# Side-chain swaps in an antibody against an AraC-type sugar-binding domain

The starting design is an antibody Fv modelled against an AraC-type arabinose-binding/dimerisation domain-containing protein from Paenibacillaceae. The target sequence may be just one domain of that protein.

Target: MQTYDLNNHLESAPKHIGALMGFERTKVLQLQLRAGAFVPEHDTDADVLIIVQKGTAVFDFSGKQVELTPQTLLHMPPLEKHSVRALDEDVEMVVIRIER

Starting design: VH: QVKLVESGGGVVQPGRSLRLSCEASGFSYDFGEVHWVRQAPGKGLEWVAVINIPLDITYYADSVKGRFTISRDNSKNTVFMQMDSLRAEDTAVYYCHREDFDGDDLDDYWGQGTLVTVSS VL: DIQMTQSPSTLSASVGDRVTITCRASQSVYNFLAWYQQKAGKAPKLLIYKSDTLLSGVPSRFSGSGSETDFTLTISSLQPDDVATYYCQQEFSVELTFGQGTKVEIK

A model of the two together, with the target as the first chain:
């Protein structure tokens, strides 16, 4: 077994998107956003699970907004368009990308 | 000993296409962003586009949006930029560029550039 | 688009002079500003990121300051090796816009 530290990288950049580990069809990433930062609308050809470590993320799905907190889990199927932003606090997320 | 090498530059007529390549060596394939930056002869640096490799998302400067497309080869550590409908103002040296954090320091890598000339 | 305006466009100074280059953003980029040096015929080289953080190997005569919209690159004692064009770049937005550049020459 192996553990991976979920370090905060936002002292150095307004957003951090980095790989933590991967196996088979699965890639695990960190996504961290300074307050006010965002990732514009995009999609991916994979299932995506998102867990928030700290803060609140706001996802926009073609006009429908969903707040994620440390108490929520988000699943997105392949090719679902979305954007994500931090509001007035930094947000730290773990993103699990699973190819079908 | 990370290296970036651009290729695919050349002389073309307006309206034609070119495909640039940026090949990286000496590191892991699955992190960071790759940027394209261009510099017209005697002019300043202009950011052109980026691909975020972990999320596989792209963004483009307004001056090239709709004409340029970044892609990558999943089996190689190579990023491509397809440049369609080329114009005289696209004449420049094109650099690929990476910025990565490895925890403590910012890693900043540039290729040596590839020249694209668009003229009749 | 966040526009970056550098001043001056060209700067001539003597060896040993203190040189100051300014960069102004059209909106706040917080401290996410980088300074690049480019010598003729070469790729750009990063000197400073996060407004004031010097990369390893960059001479200590280089320093950066500022936040929000107003930023400064300072060379405390200009050397012949510092003849180059200097660019600021904001790294806050997705579109990483550059300033138009400042050419530094020795008198």
């Amino acid at each position: 077994m192996q553990t991976y530290d979920l370090n905060n990288h936002l002292e150095s950049a307004p957003k951090h998107i980095g790989a933590l580990m991967g196996f088979e069809r699965t890639k695990v990433l960190q996504l961290q956003l300074r307050a006010g930062a965002f990732v514009p609308e995009h999609d991916t050809d994979a299932d995506v699970l998102i867990i928030v470590q700290k803060g609140t993320a706001v996802f926009d799905f073609s006009g429908k907004q969903v707040e994620l907190t440390p108490q929520t889990l988000l699943h997105m199927p392949p090719l679902e368009k979305h954007s994500v932003r931090a509001l007035d606090e930094d947000v730290e997320m773990v993103v699990i990308r699973i190819e079908r | 000993q990370v290296k970036l090498v651009e290729s695919g530059g050349g002389v073309v007529q307006p309206g034609r296409s070119l495909r640039l390549s940026c090949e990286a060596s000496g590191f892991s394939y699955d992190f960071g962003e790759v940027h394209w930056v261009r510099q017209a002869p005697g002019k300043g640096l202009e950011w052109v586009a980026v691909i975020n490799i972990p999320l596989d998302i792209t963004y483009y400067a307004d001056s090239v949006k709709g004409r340029f497309t970044i892609s990558r080869d999943n089996s190689k550590n190579t990023v491509f930029m397809q440049m369609d409908s080329l114009r005289a103002e696209d004449t420049a040296v094109y650099y690929c560029h990476r910025e990565d954090f490895d925890g403590d320091d910012l890693d900043d890598y540039w290729g040596q550039g590839t020249l694209v000339t668009v003229s009749s | 688009d966040i526009q970056m305006t550098q001043s001056p466009s060209t700067l001539s100074a003597s060896v040993g002079d203190r040189v100051t280059i300014t960069c102004r953003a059209s909106q706040s980029v917080y401290n996410f500003l980088a300074w690049y040096q480019q010598k003729a015929g070469k790729a750009p080289k990063l000197l400073i990121y996060k407004s004031d953080t010097l990369l390893s190997g960059v001479p200590s005569r280089f320093s950066g300051s500022g936040s929000e919209t107003d930023f400064t690159l300072t060379i405390s004692s200009l050397q012949p090796d510092d003849v180059a064009t200097y660019y600021c770049q904001q790294e806050f937005s997705v579109e990483l816009t550059f300033g138009q550049g400042t050419k530094v020459e020795i008198k």

Residues are numbered sequentially along each chain, not by an antibody scheme. In heavy CDR-H2, Asn52 and Leu55 lie against target Ile17, Ile57 against target His42, and Tyr59 against target Pro40. The light chain covers the target loop from Ser12 to Pro14 and reaches Arg34 and Pro40, while heavy Phe101 also meets target Ser12.

Every structure and verdict here reflects a computer model's view of the interface, not a laboratory measurement. Each candidate is compared with the parent sequence, meaning the best design up to that point.

## Light K50A

Light Lys50, in CDR-L2, rests against target Ser12. Swapping it for alanine is predicted to destabilize the complex. The model cannot place this candidate reliably, perhaps because a methyl group is too short to reach the target loop.

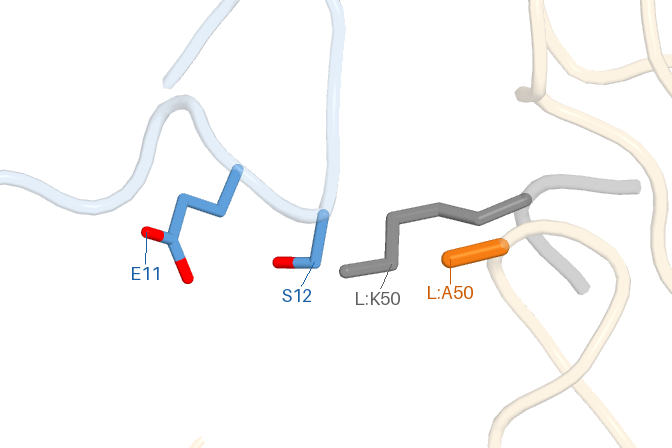
Light K50A near target Glu11 and Ser12, with the old side chain gray, the new one orange and target residues blue. These views use one predicted model apiece and draw its polar contacts as dashes; the text follows the consensus of the predictions, so the two can differ.

## Heavy L55N and light F92Y

Heavy Leu55 contacts target Ile17, and light Phe92, in CDR-L3, contacts target Pro14. With asparagine and tyrosine in their places, the candidate is expected to be a weaker binder. Its position is uncertain. Both swaps bring polar groups to nonpolar contacts, and either could be responsible.

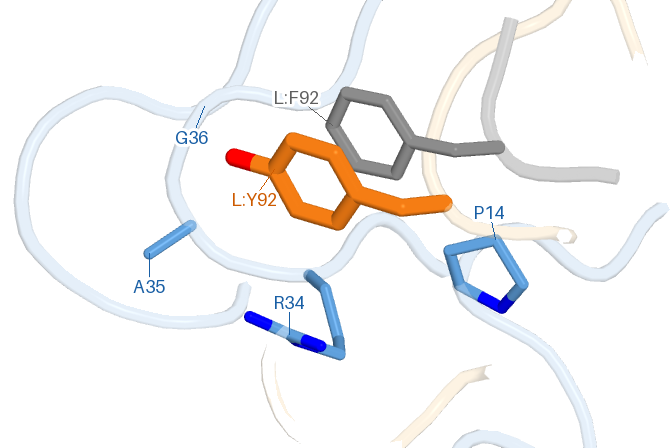
Light F92Y with target Pro14, Arg34, Ala35 and Gly36.

## Heavy D30K and light F92Y

Here the tyrosine swap over target Pro14 accompanies a charge reversal at heavy Asp30, a CDR-H1 residue that grazes target Ala19. The modelled interface deteriorates, and no dependable binding geometry emerges. F92Y is common to both paired setbacks, which makes it a suspect, although it is not tested alone.

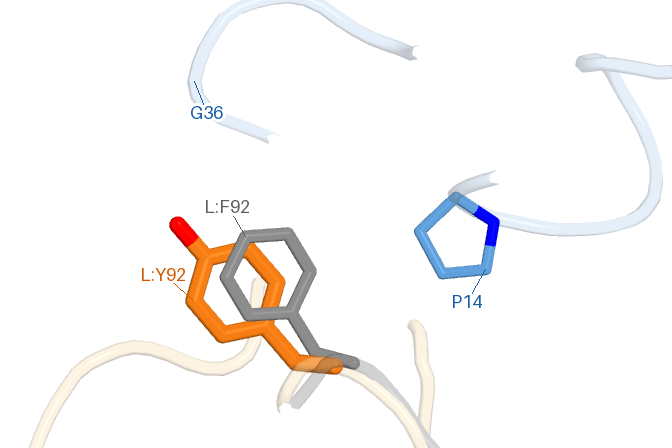
Light F92Y, laid onto the parent's pose, beside target Pro14 and Gly36.

## Heavy I57V

Heavy Ile57 leans on target His42, and valine shortens it by one carbon. This candidate is expected to be a much stronger binder and becomes the parent sequence. Val57 keeps His42 and adds target Pro40, while heavy Phe101 loses target Ser12. The smaller branched side chain may let CDR-H2 settle more snugly, though the contacts hardly explain so large a gain.

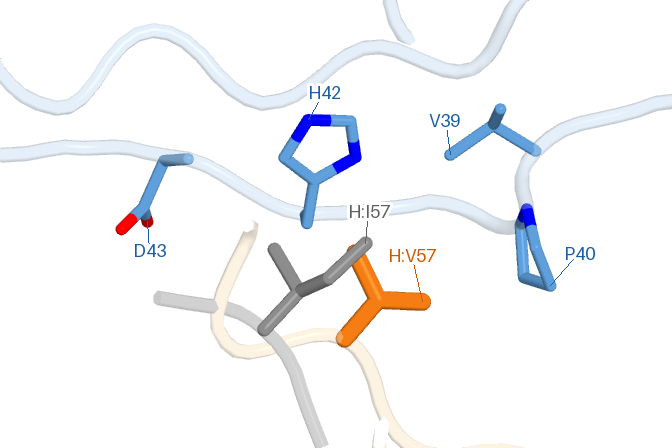
Heavy I57V among target Val39, Pro40, His42 and Asp43.

## Light F32M

The ring of light Phe32, in CDR-L1, touches target Ala13, Pro14 and Arg34. Methionine here is predicted to be highly damaging. The model finds no convincing placement, which suggests that a flexible chain is a poor substitute for a flat ring against proline and arginine.

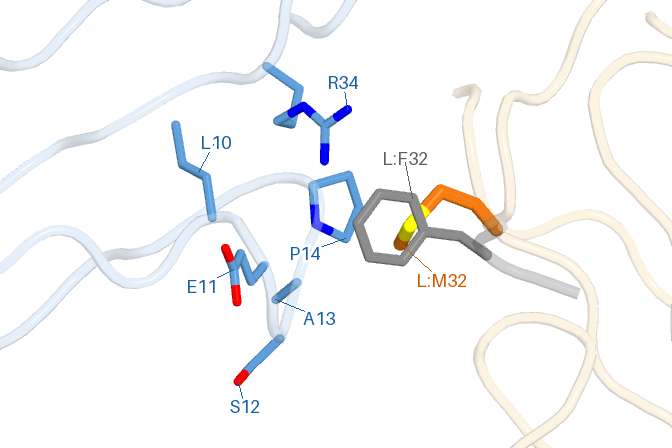
Light F32M, laid onto the parent's pose, with target Leu10 to Pro14 and Arg34.

## Light K50R

Arginine preserves the positive charge of light Lys50, the neighbor of target Ser12. The swap is predicted to destabilize the complex severely and leaves the pose unresolved. Charge alone seems insufficient, and the broad guanidinium group may not fit where lysine does.

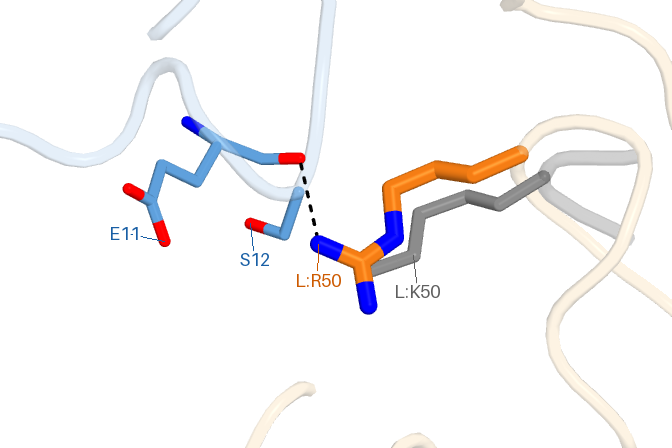
Light K50R beside target Glu11 and Ser12.

## Heavy F31L and L55Y

In the parent sequence, heavy Phe31 meets target Ala19, while heavy Leu55 touches target Ile17 and Val39. Changing them to leucine and tyrosine is predicted to be damaging.

Tyr55 contacts target Ile17, Leu29 and His42, with a hydrogen bond to the histidine, and heavy Asn52 gains one to the Ile17 backbone. However, Leu31 has no lasting contact, heavy Val57 leaves target Pro40, and light Tyr30 loses target Arg34 and Ala35. Local gains seem to cost contacts elsewhere, though neither swap can be singled out.

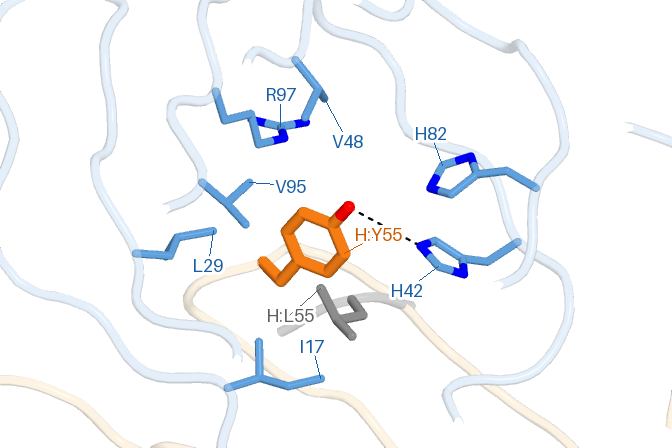
Heavy L55Y surrounded by target residues including Ile17, Leu29, His42 and Arg97.

## Heavy Y59L

Heavy Tyr59 lies against target Pro40. With leucine there, a weaker binder is expected. Leu59 still reaches the proline, and heavy Asp56 gains a salt bridge to target Arg97, but heavy Val57, light Tyr30 and light Val94 lose target Pro40, Arg34 and Phe38, respectively. The aromatic ring may help hold the surrounding interface in register.

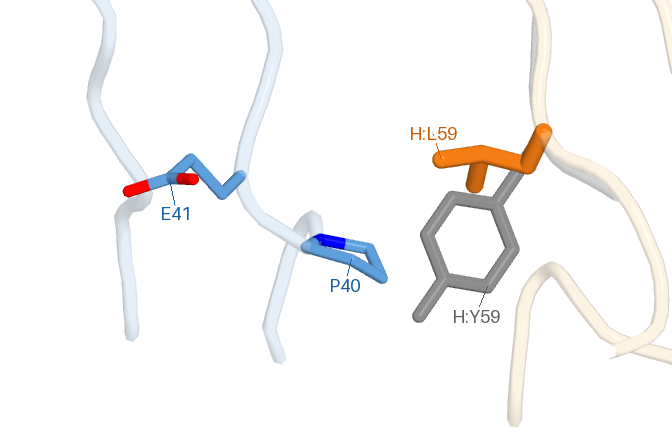
Heavy Y59L near target Pro40 and Glu41, with the parent laid onto the new pose.

## Heavy L55F

This candidate puts phenylalanine in place of heavy Leu55, next to target Ile17 and Val39. The modelled interface deteriorates sharply, with no trustworthy pose. Since both residues are hydrophobic, size or shape is the likelier problem, consistent with the setback involving tyrosine here.

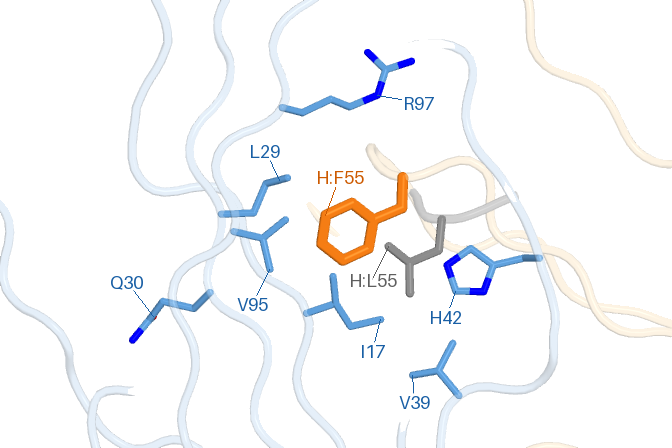
Heavy L55F with target Ile17, Leu29, Val39, His42 and Arg97.

## Heavy T58M and light F32Y

Heavy Thr58 only brushes target Pro40, while light Phe32 covers target Ala13, Pro14 and Arg34. Methionine and tyrosine together are expected to give a far weaker binder.

Tyr32 keeps the ring's contacts and hydrogen-bonds to the Ala13 backbone, but Met58 makes no consistent contact. Heavy Val57 slips off target Pro40, light Tyr30 off Arg34, and light Phe92 off Gly36. These losses may outweigh the gains, and either swap could cause them.

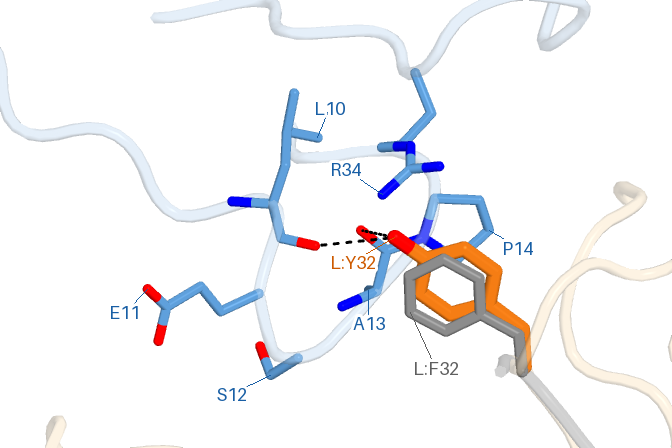
Light F32Y against target Leu10 to Pro14 and Arg34.

## Heavy P54R

Heavy Pro54, in CDR-H2, hydrogen-bonds through its backbone to target Arg97. Arginine at this position is predicted to be very damaging. The complex cannot be modelled with confidence, possibly because the swap brings positive charge near target Lys27 and Arg97.

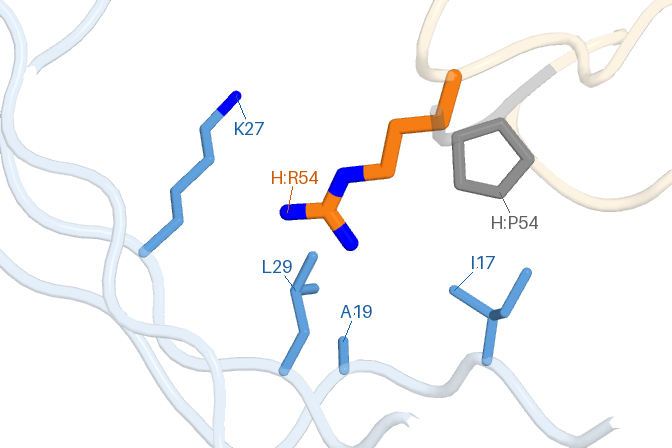
Heavy P54R, laid onto the parent's pose, near target Ile17, Ala19, Lys27 and Leu29.

## Light K50Q

Glutamine offers a neutral, polar alternative to light Lys50 beside target Ser12. The candidate is expected to be a much weaker binder, and its placement is unclear. Taken with alanine and arginine, this suggests that the site needs both lysine's slender reach and its charge, perhaps because target Glu11 is nearby.

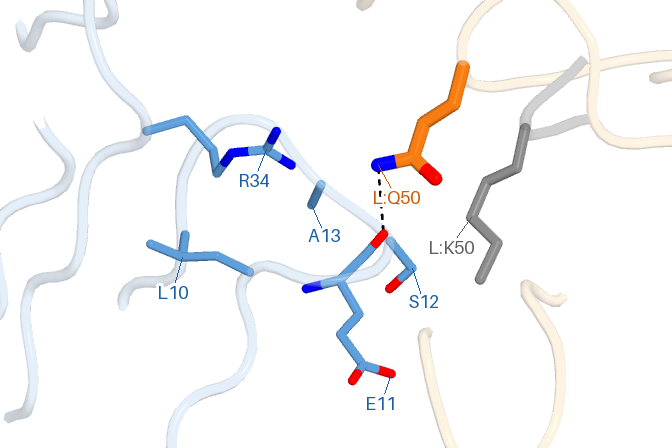
Light K50Q with target Leu10 to Ala13 and Arg34.

## Heavy P54L

Leucine replaces heavy Pro54, whose contact is the backbone hydrogen bond to target Arg97. The swap is predicted to stabilize the complex and joins the parent sequence. Leu54 retains that bond and adds contacts with target Ile17, Gly18, Ala19 and Leu29. This nonpolar patch probably suits a hydrophobic side chain far better than it suits arginine.

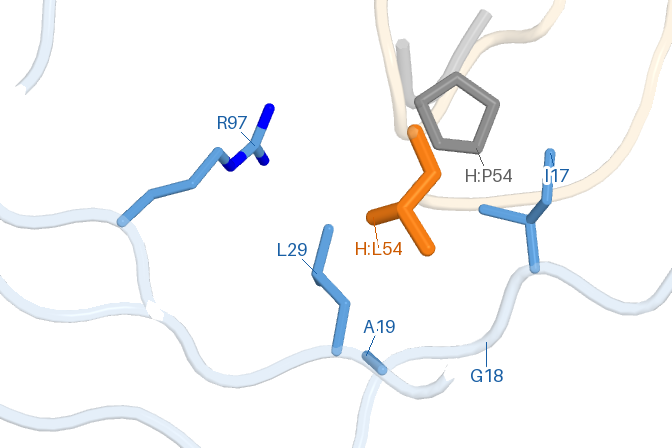
Heavy P54L with target Ile17, Gly18, Ala19, Leu29 and Arg97.

## Heavy Y59R

Heavy Tyr59, still against target Pro40, becomes arginine. The modelled interface deteriorates markedly. Arg59 keeps the proline contact, but light Val94 loses target Phe38, just as it does with Y59L. The tyrosine may support that neighboring contact, although this alone hardly accounts for the size of the drop.

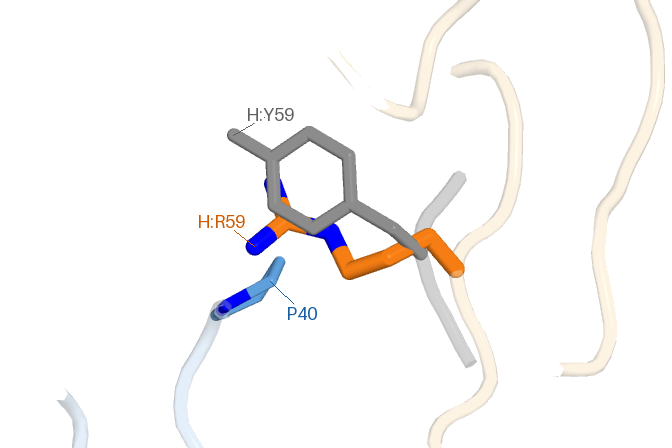
Heavy Y59R beside target Pro40.

## Heavy F31E

In the current parent sequence, heavy Phe31 no longer contacts the target consistently. A swap to glutamate is predicted to be advantageous and is carried forward. Glu31 only skims target Ile17, Gly18 and Ala19, so the contacts explain little. A charged group may suit this edge position better than an unused hydrophobic one.

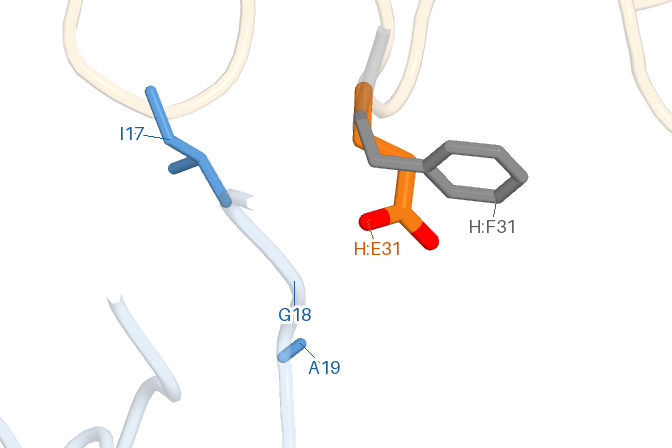
Heavy F31E near target Ile17, Gly18 and Ala19.

## Light E91Y and V94W

In CDR-L3, light Glu91 makes glancing contact with target Pro14, and light Val94 touches target Phe38 and Pro40. With tyrosine and tryptophan in their places, the modelled interface improves, and both swaps are kept.

Tyr91 rests on Pro14. Trp94 spreads across target Lys15, Ile17, Phe38, Val39 and Pro40 and hydrogen-bonds to the Phe38 backbone. Heavy Tyr59 also gains target Phe38, and heavy Asp102 hydrogen-bonds to target His9. The rings probably fill space that the smaller residues leave open, but the credit belongs to the pair.

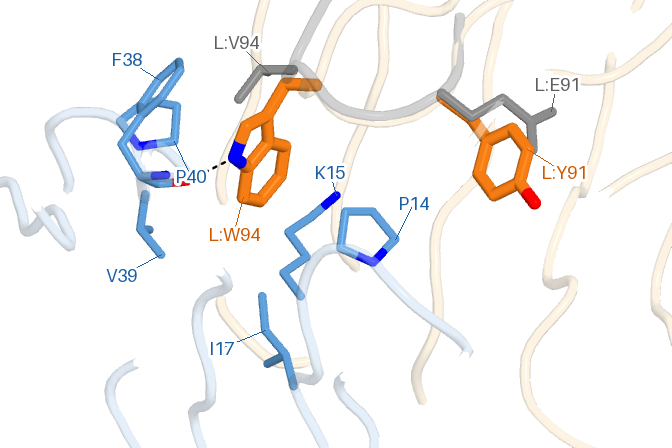
Light V94W and E91Y with target Pro14, Lys15, Ile17 and Phe38 to Pro40.

## The resulting design

The best design carries heavy F31E, P54L and I57V with light E91Y and V94W. It is expected to be a much stronger binder than the starting design, and its interface is modelled with confidence.

Final design: VH: QVKLVESGGGVVQPGRSLRLSCEASGFSYDEGEVHWVRQAPGKGLEWVAVINILLDVTYYADSVKGRFTISRDNSKNTVFMQMDSLRAEDTAVYYCHREDFDGDDLDDYWGQGTLVTVSS VL: DIQMTQSPSTLSASVGDRVTITCRASQSVYNFLAWYQQKAGKAPKLLIYKSDTLLSGVPSRFSGSGSETDFTLTISSLQPDDVATYYCQQYFSWELTFGQGTKVEIK

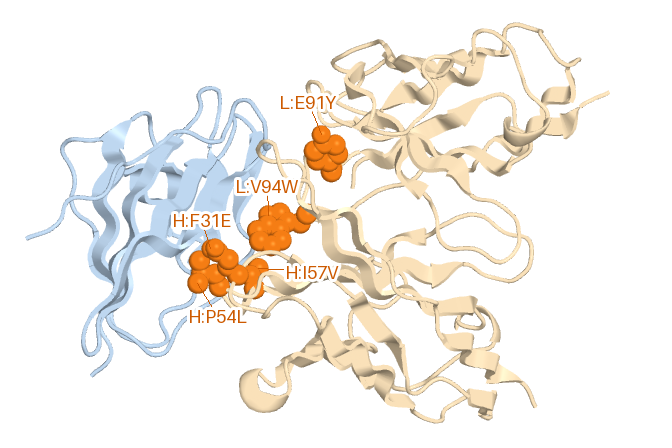
The whole final complex, with the target pale blue, the binder pale orange and side chains that differ from the start as orange spheres.

## What this target wants from a binder

The predictions favor aromatic rings around the target's prolines: light Phe32, Tyr91 and Phe92 at Pro14, and heavy Tyr59 and light Trp94 at Phe38 and Pro40. In CDR-H2 they favor aliphatic side chains, with heavy Leu54 and Leu55 at the patch around target Ile17 and compact Val57 at target Pro40 and His42.

Polar contacts complete the modelled interface. Heavy Glu31 hydrogen-bonds to the target Ala19 backbone, heavy Glu33 forms a salt bridge with target Lys15, and heavy Asp102 bonds to target His9 and Ser12. Light Tyr30 bonds to the target Ala35 backbone, and light Lys50 is preferred beside target Ser12.

The predictions argue against replacing light Lys50, removing the rings at light 32 or heavy 59, putting a ring at heavy 55, or placing arginine at heavy 54. They also give little reward to a new hydrogen bond or salt bridge when established contacts are lost elsewhere.